Side-chain edits in a minibinder against a DUF4145 protein

The target is a DUF4145 domain-containing protein from Pseudomonadota.

Target sequence: MKPKDLVLTNYNDMVTMFHQESDRGAAVLAGSYVENLLGSYLVYCMEDKSLKEKVFSSNGPLSSFSQRIEIAQAFGHIDKKTANKLDLIRKIRNHFAHHPFDASFEDSPVKDWANNLFSLMDWRDEQGLIKLSMTPRVSYLISCGYFSALTHIKMEEARP

Starting minibinder, 81 residues: MKTVRVRVPNTKKTRTFAEFFMMGLYIDLYFLIKELYREPDEDDENYIILTVKINGSEASKEATQFALQKFMDDIAYGRYN

Predicted complex (target, then binder):
Amino acid sequence: MKPKDLVLTNYNDMVTMFHQESDRGAAVLAGSYVENLLGSYLVYCMEDKSLKEKVFSSNGPLSSFSQRIEIAQAFGHIDKKTANKLDLIRKIRNHFAHHPFDASFEDSPVKDWANNLFSLMDWRDEQGLIKLSMTPRVSYLISCGYFSALTHIKMEEARP
Amino acid sequence: MKTVRVRVPNTKKTRTFAEFFMMGLYIDLYFLIKELYREPDEDDENYIILTVKINGSEASKEATQFALQKFMDDIAYGRYN
Repeated sequence: MKPKDLVLTNYNDMVTMFHQESDRGAAVLAGSYVENLLGSYLVYCMEDKSLKEKVFSSNGPLSSFSQRIEIAQAFGHIDKKTANKLDLIRKIRNHFAHHPFDASFEDSPVKDWANNLFSLMDWRDEQGLIKLSMTPRVSYLISCGYFSALTHIKMEEARP
Repeated sequence: MKTVRVRVPNTKKTRTFAEFFMMGLYIDLYFLIKELYREPDEDDENYIILTVKINGSEASKEATQFALQKFMDDIAYGRYN
């Protein structure tokens, strides 16, 4: 999914679609939305925006989710903790995309990645008590929602 | 029906995050969440009140309160990058 196509989708319409989707559908849509927004954010960060089409082309340095995460981290646009969380989102999204019939939030490796993501989001209070319990599916989707919102904040901060 | 209310500073950053995150929180906890909205704090316009109405137990209300407060605090106090 190209970043510009996803940006045209109303966020409320996306919420409705997620409610109606299978695990695979929800995972791919939510993860690709984050990937798209990260790409859009990096355009705002680019000094020379005339190179947009080249860098996002199929062989360009920002064509993939992993490339967008690495470049964002390398240039200080996101920190290491954020990059690690986004990388787990990427792995889960990609696993569902490549295993259309046998991927599940209840099975490894997706379950393990979702549990790691839950841990890194740090749902503990000041006393170390866990305050929120989530299924692997919910953990993934809430993280995608969080990073979608965070990326909109960063885009507003980077707006020329 | 349980109601969660969270009071956060009324800034462009927190309003923007609240708009997109509350919608994202709705997706993530949608089996619990029935209604989301924000409004100015009646006592101090430098704050907004975020309201979430959920179908669920008292434990679900407490978890939703914690999640919403945690993320809004992260944004309000710059605990992100």

All structures and effects on binding described here are computed predictions, not measurements.

The first variant makes the edit Tyr30→Ser in a binder loop. The starting design, our incumbent until something outranks it, has no reliable placement on the target, so the tyrosine's partners are unknown. The variant ranks worse. Its placement is also uncertain, and we can only suppose that the aromatic ring offers useful surface that serine lacks.

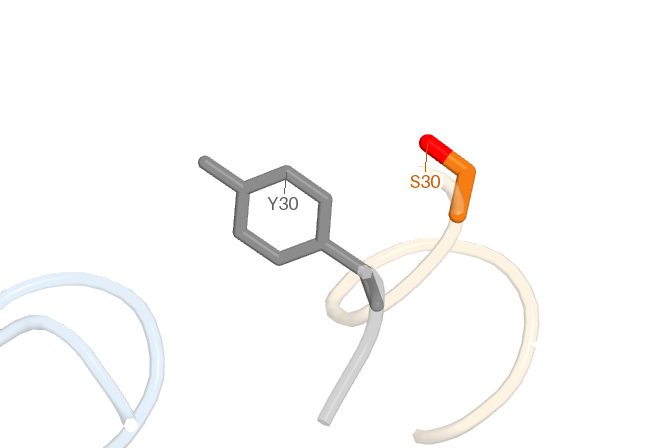
Tyr30→Ser, with the old side chain in gray and the new one in orange; target residues, blue in the close-ups, are too distant to be drawn here. Throughout, dashed lines are the polar contacts of just the one model drawn; the text counts only contacts that most of the models share.

Lys12→His + Asp74→Met replaces a charged residue in each of the binder's two helices, neither with known contacts. The result is a predicted loss. No dependable complex emerges, and the effects of the two edits cannot be separated.

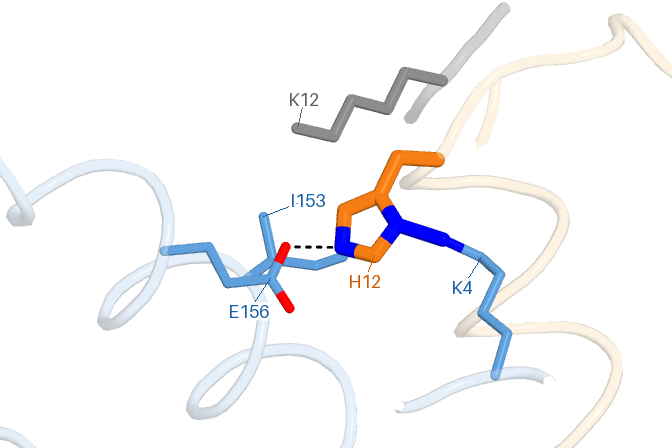
Lys12→His with target Lys4, Ile153 and Glu156.

Asp28→Met exchanges a short acid in the first helix, its partners unresolved, for a longer nonpolar chain. This is predicted to weaken binding. The model still cannot place the binder with confidence, but removing the charge is evidently not enough to help.

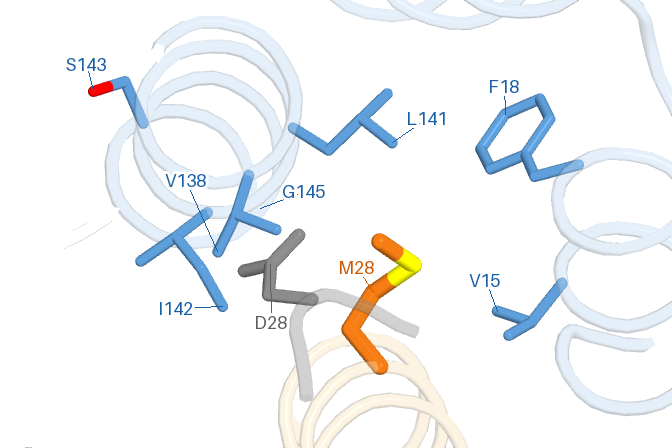
Asp28→Met among target residues including Val15, Phe18, Leu141 and Ile142.

Phe20→Leu + Asp28→Gln trades a ring for a branched chain and an acid for a neutral amide, both at first-helix sites without established contacts. The ranking is essentially unchanged, and the incumbent stays. With the geometry still unsettled, we cannot tell whether both edits are harmless or their effects cancel.

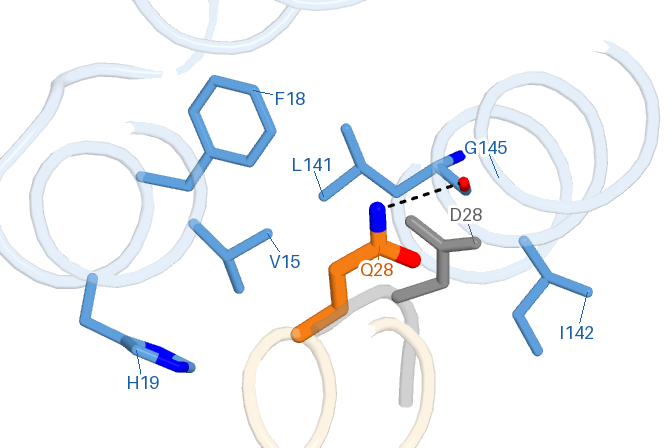
Asp28→Gln near target Val15, Phe18, His19, Leu141 and Ile142.

Tyr26→Leu + Asp28→Trp removes one aromatic side chain from the first helix and adds a larger one nearby, again with no known contacts to go on. The pair ranks worse. There is no trustworthy complex to show whether the missing tyrosine, the bulky tryptophan or both are responsible.

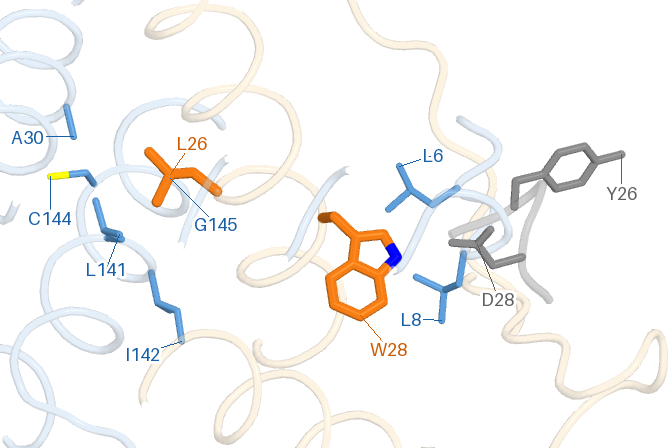
Tyr26→Leu + Asp28→Trp with target residues including Leu6, Leu8, Leu141 and Ile142.

Phe20→His + Ser60→Gln alters one residue in each helix, neither with assignable partners. This brings a predicted gain, and the variant becomes the incumbent. The binder now takes a definite position, with its His20 against Ala149 and His152 of a target helix, while its Gln60 makes no lasting contact. Histidine keeps a flat ring but adds polarity, which may suit this partly polar patch. Its location makes it the likelier contributor, although neither edit is tested alone.

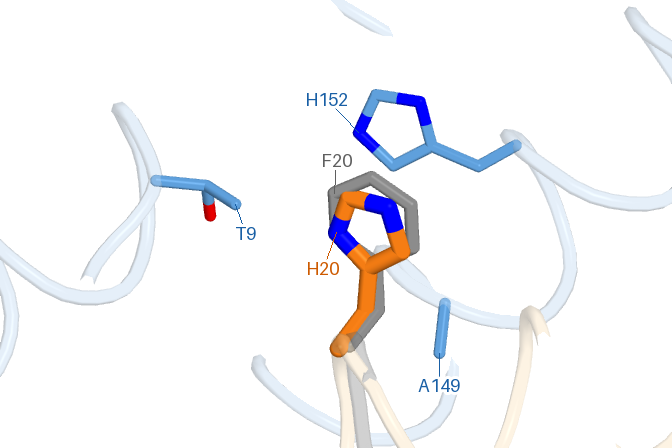
Phe20→His beside target Thr9, Ala149 and His152.

With both edits carried forward, Ala63→Arg changes a second-helix residue that just grazes target Ile130 and Leu132. The predicted loss is large. The binder no longer has a reliable placement, plausibly because a long, charged chain fits poorly beside these hydrophobic residues.

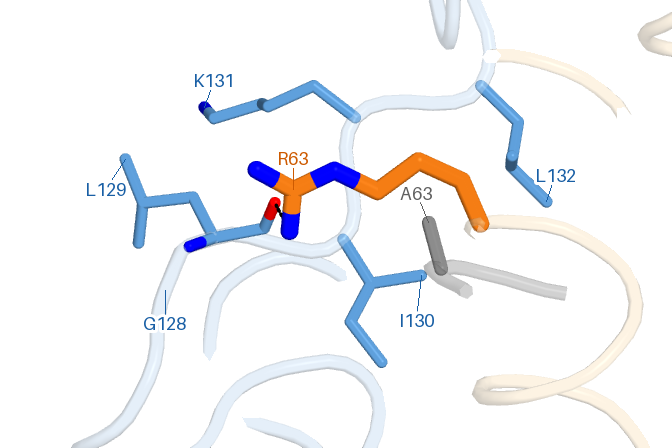
Ala63→Arg beside the target stretch from Gly128 to Leu132.

Thr16→Asn replaces a first-helix residue that rests against target Ile153. The variant ranks worse, and its contacts cannot be trusted. Threonine has a methyl group to offer the isoleucine, whereas asparagine presents a polar amide, which may be a poorer match.

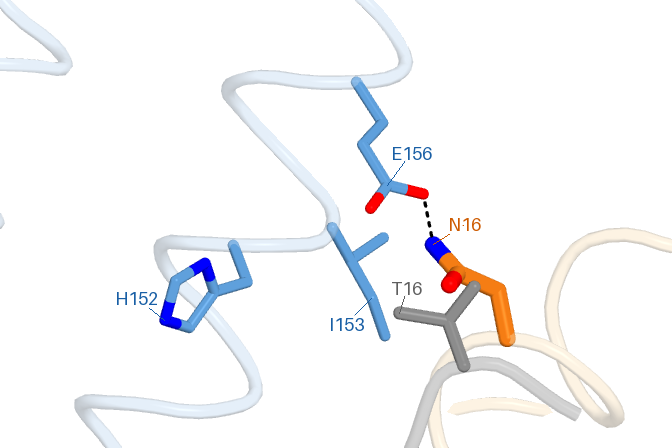
Thr16→Asn with target His152, Ile153 and Glu156.

Lys13→Glu reverses a charge one turn earlier, where the lysine also lies against target Ile153. Binding is predicted to weaken sharply, and the arrangement of the complex becomes uncertain. Glutamate has less hydrocarbon to lay on the isoleucine, and it may be repelled by the target's nearby Glu156 and Glu157.

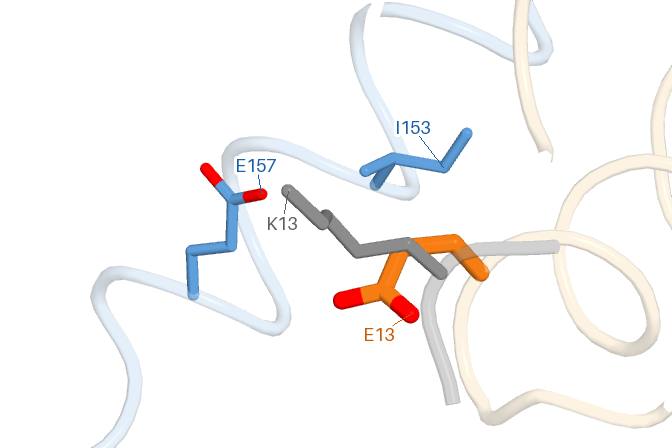
Lys13→Glu with target Ile153 and Glu157.

Phe17→Tyr adds a hydroxyl to a first-helix ring nestled among target Tyr146, Ala149 and Ile153. A predicted loss follows, with no dependable placement. Burying a hydroxyl without a hydrogen-bond partner is costly, which could explain why this largely nonpolar site prefers phenylalanine.

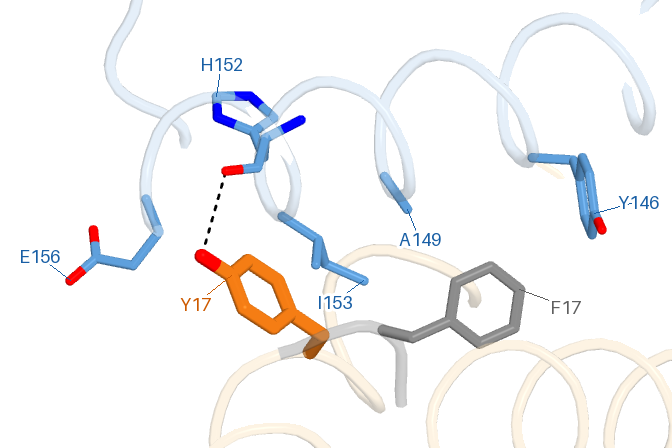
Phe17→Tyr among target residues including Tyr146, Ala149 and Ile153.

Leu36→Glu puts an acid in the binder's second strand, where leucine has no consistent target partner. It ranks about level with the incumbent and is not kept. The glutamate brushes target Asn12 as the binder shifts. Binder Thr16, Met22 and Phe66 pick up target His152, Asn12 and Lys131, respectively, while binder Phe21, Ile27 and Tyr80 let go of target Ile142, Val15 and Ile153. These exchanges may roughly balance.

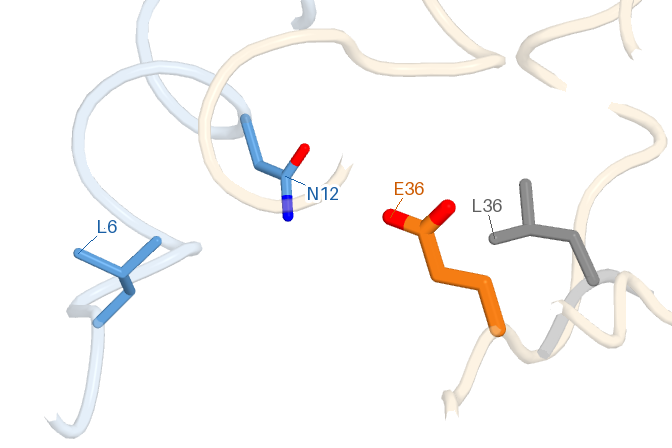
Leu36→Glu near target Leu6 and Asn12.

Ile75→Arg changes a second-helix residue that also leans on target Ile153. The edit is predicted to weaken binding, and the model loses confidence in where the binder sits. The likely cost is replacing a hydrophobic pairing of two isoleucines with a charged group that prefers water.

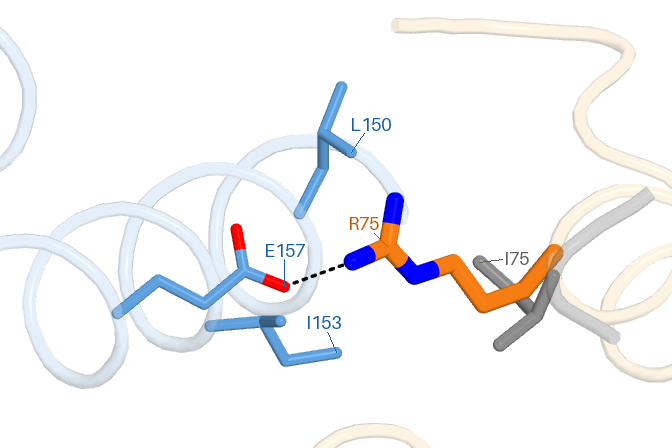
Ile75→Arg with target Leu150, Ile153 and Glu157.

Ala63→Tyr returns to the alanine that lightly touches target Ile130 and Leu132. This variant ranks worse. The ring does reach target Leu132, Met134, Val138 and Ile142, but the binder moves and its Tyr80 loses target Ile153. Together with the arginine result, this suggests that position 63 is best kept small: extra local contact need not pay for a disturbance elsewhere.

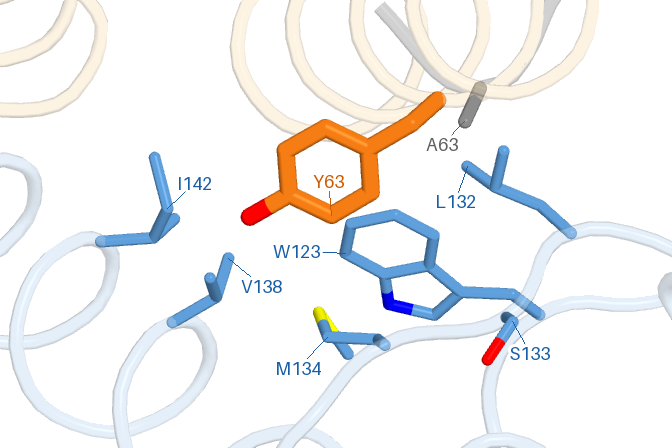
Ala63→Tyr with target residues including Leu132, Met134, Val138 and Ile142.

Met23→Trp enlarges a first-helix residue in contact with target Asn12. The outcome is a predicted loss. No reliable new contacts can be read, but a rigid indole may be hard to accommodate where a flexible chain fits.

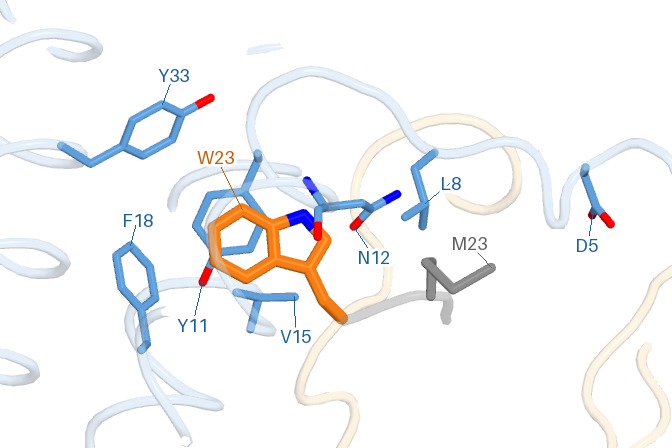
Met23→Trp with target residues including Leu8, Tyr11, Asn12 and Val15.

Met23→Lys + Tyr37→Phe changes that same neighbor of target Asn12 and removes a hydroxyl from a second-strand residue with no stable contact. Predicted binding is about the same, so the incumbent stands. Neither new residue holds on to the target. In the shifted complex, binder Phe66 and Phe71 gain target Leu132 and Ile142, while binder Lys12 loses its salt bridge to target Glu156, and binder Lys13 and Ile27 leave target Ile153 and Val15. Position 23 may tolerate a flexible chain better than a bulky ring, though the second edit clouds the comparison.

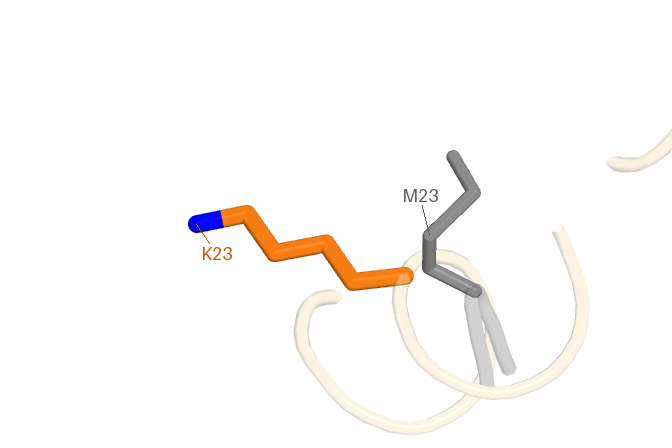
Met23→Lys, with no target residue near enough to be drawn.

Asp28→Ala trims a first-helix acid that, in the incumbent, hydrogen-bonds to target His19 and presses against target Leu141 and Ile142. The variant ranks far better and becomes the incumbent. Alanine gives up the hydrogen bond but keeps both hydrophobic partners. The binder resettles, bringing its Thr16, Tyr26 and Leu29 onto target His152, Leu8 and Val138, respectively.

A reasonable inference is that this site wants a side chain both small and nonpolar, avoiding a buried charge while letting the helix approach. That would fit the lack of any gain with methionine, glutamine or tryptophan, although those are tested on the starting design, and the last two alongside other edits.

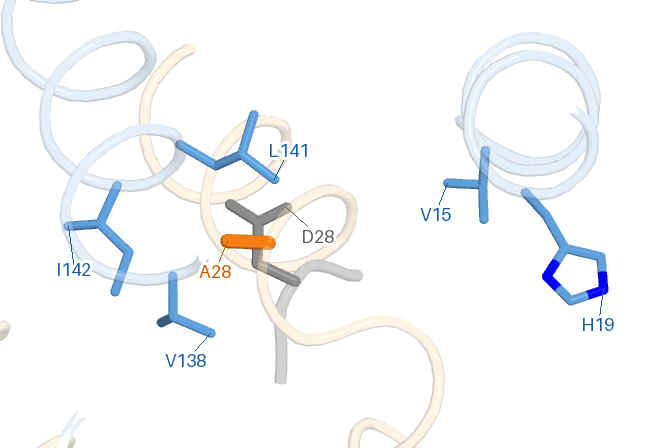
Asp28→Ala with target Val15, His19, Val138, Leu141 and Ile142.

On this background, Phe66→Lys replaces a second-helix ring that lies on target Trp123. The edit is predicted to strengthen binding and is carried forward. Lysine keeps the tryptophan contact, and elsewhere binder Glu39 meets target Lys4. A lysine can lay its hydrocarbon stem along an indole, and its charge may suit both the ring face and the target's neighboring Asp125 and Glu126, though no salt bridge to them is predicted.

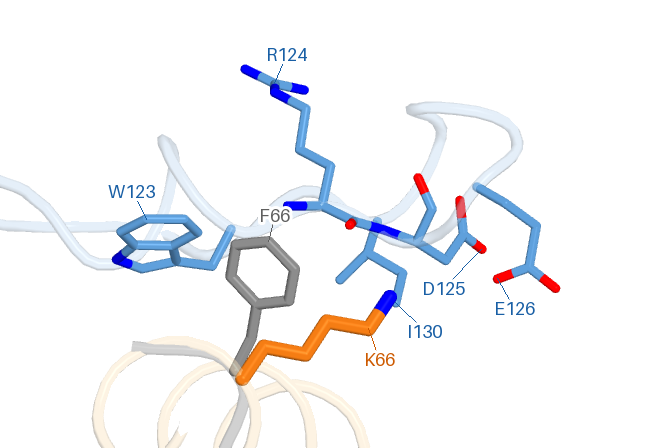
Phe66→Lys with target Trp123, Arg124, Asp125, Glu126 and Ile130.

Thr64→Tyr + Lys70→Met changes two second-helix residues that make no persistent contact with the target. The pair ranks far worse. Met70 reaches target Trp123 and Tyr64 finds no steady partner, while the binder shifts so that its Tyr26 leaves target Leu8 and its Tyr37 and Glu39 leave target Lys4. Loosening the hold on the target's N-terminal segment probably outweighs the new contact, but neither edit can be blamed alone.

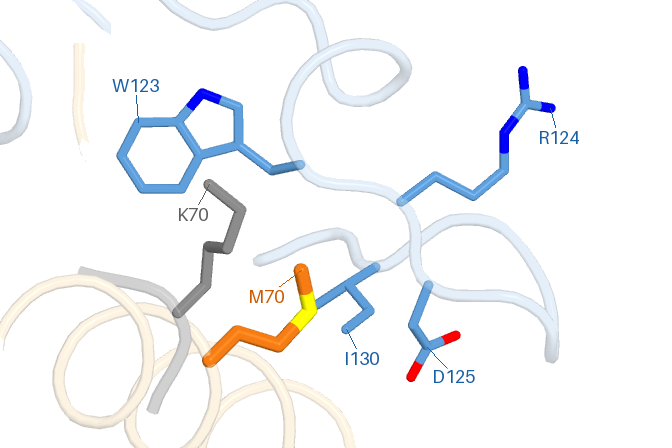
Lys70→Met with target Trp123, Arg124, Asp125 and Ile130.

The best design overall carries Phe20→His + Asp28→Ala + Ser60→Gln + Phe66→Lys. It ranks far better than the start and has a confidently modelled interface.

Final sequence: MKTVRVRVPNTKKTRTFAEHFMMGLYIALYFLIKELYREPDEDDENYIILTVKINGSEAQKEATQKALQKFMDDIAYGRYN

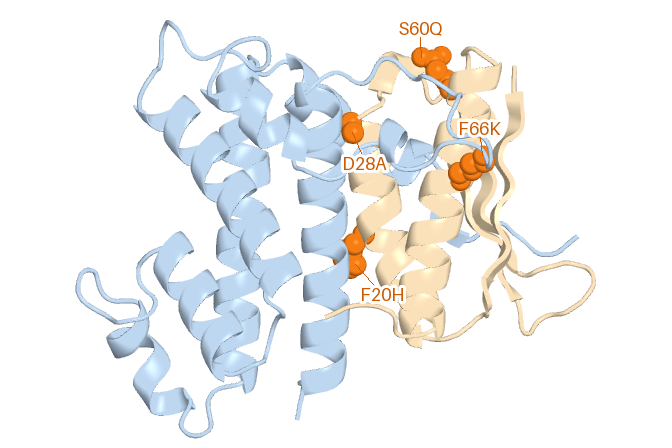
The whole final complex, with the target in pale blue, the binder in pale orange and the side chains that differ from the start as orange spheres.

The predictions favor a binder that covers the target helix from Leu141 to Glu157 with closely fitting, mostly nonpolar side chains. Binder position 28 does best with a small alanine against target Leu141 and Ile142. Binder Phe17, Phe21 and Phe71 gather around target Tyr146, and binder Phe17 and Ile75 cover target Ile153. Toward the helix's polar end, the favored binder residues are Thr16 and His20 beside target His152, with the histidine supported only as part of a pair of edits, and Lys13, which forms a salt bridge to target Glu157. On the target's Trp123 loop, lysine is preferred to phenylalanine at binder position 66.

The modelled interface also takes in the target's N-terminal region. Binder Met23, Tyr26, Ile27 and Tyr30 supply nonpolar and aromatic surface along the target helix from Leu8 to His19. Binder Leu36 and Arg38 pair backbone to backbone with target Leu8 and Asp5, and the arginine adds a salt bridge to that aspartate. At the binder's tail, Tyr80 and Asn81 hydrogen-bond to target Glu157 and Lys154, although no edit tests them.

The predictions argue against an acid at binder position 13 or 28, bulky side chains at 28 or 63, tryptophan at 23, serine at 30, and added polarity at 16, 17 or 75. They also favor preserving the fit of the whole interface over adding a local contact that pulls established ones apart.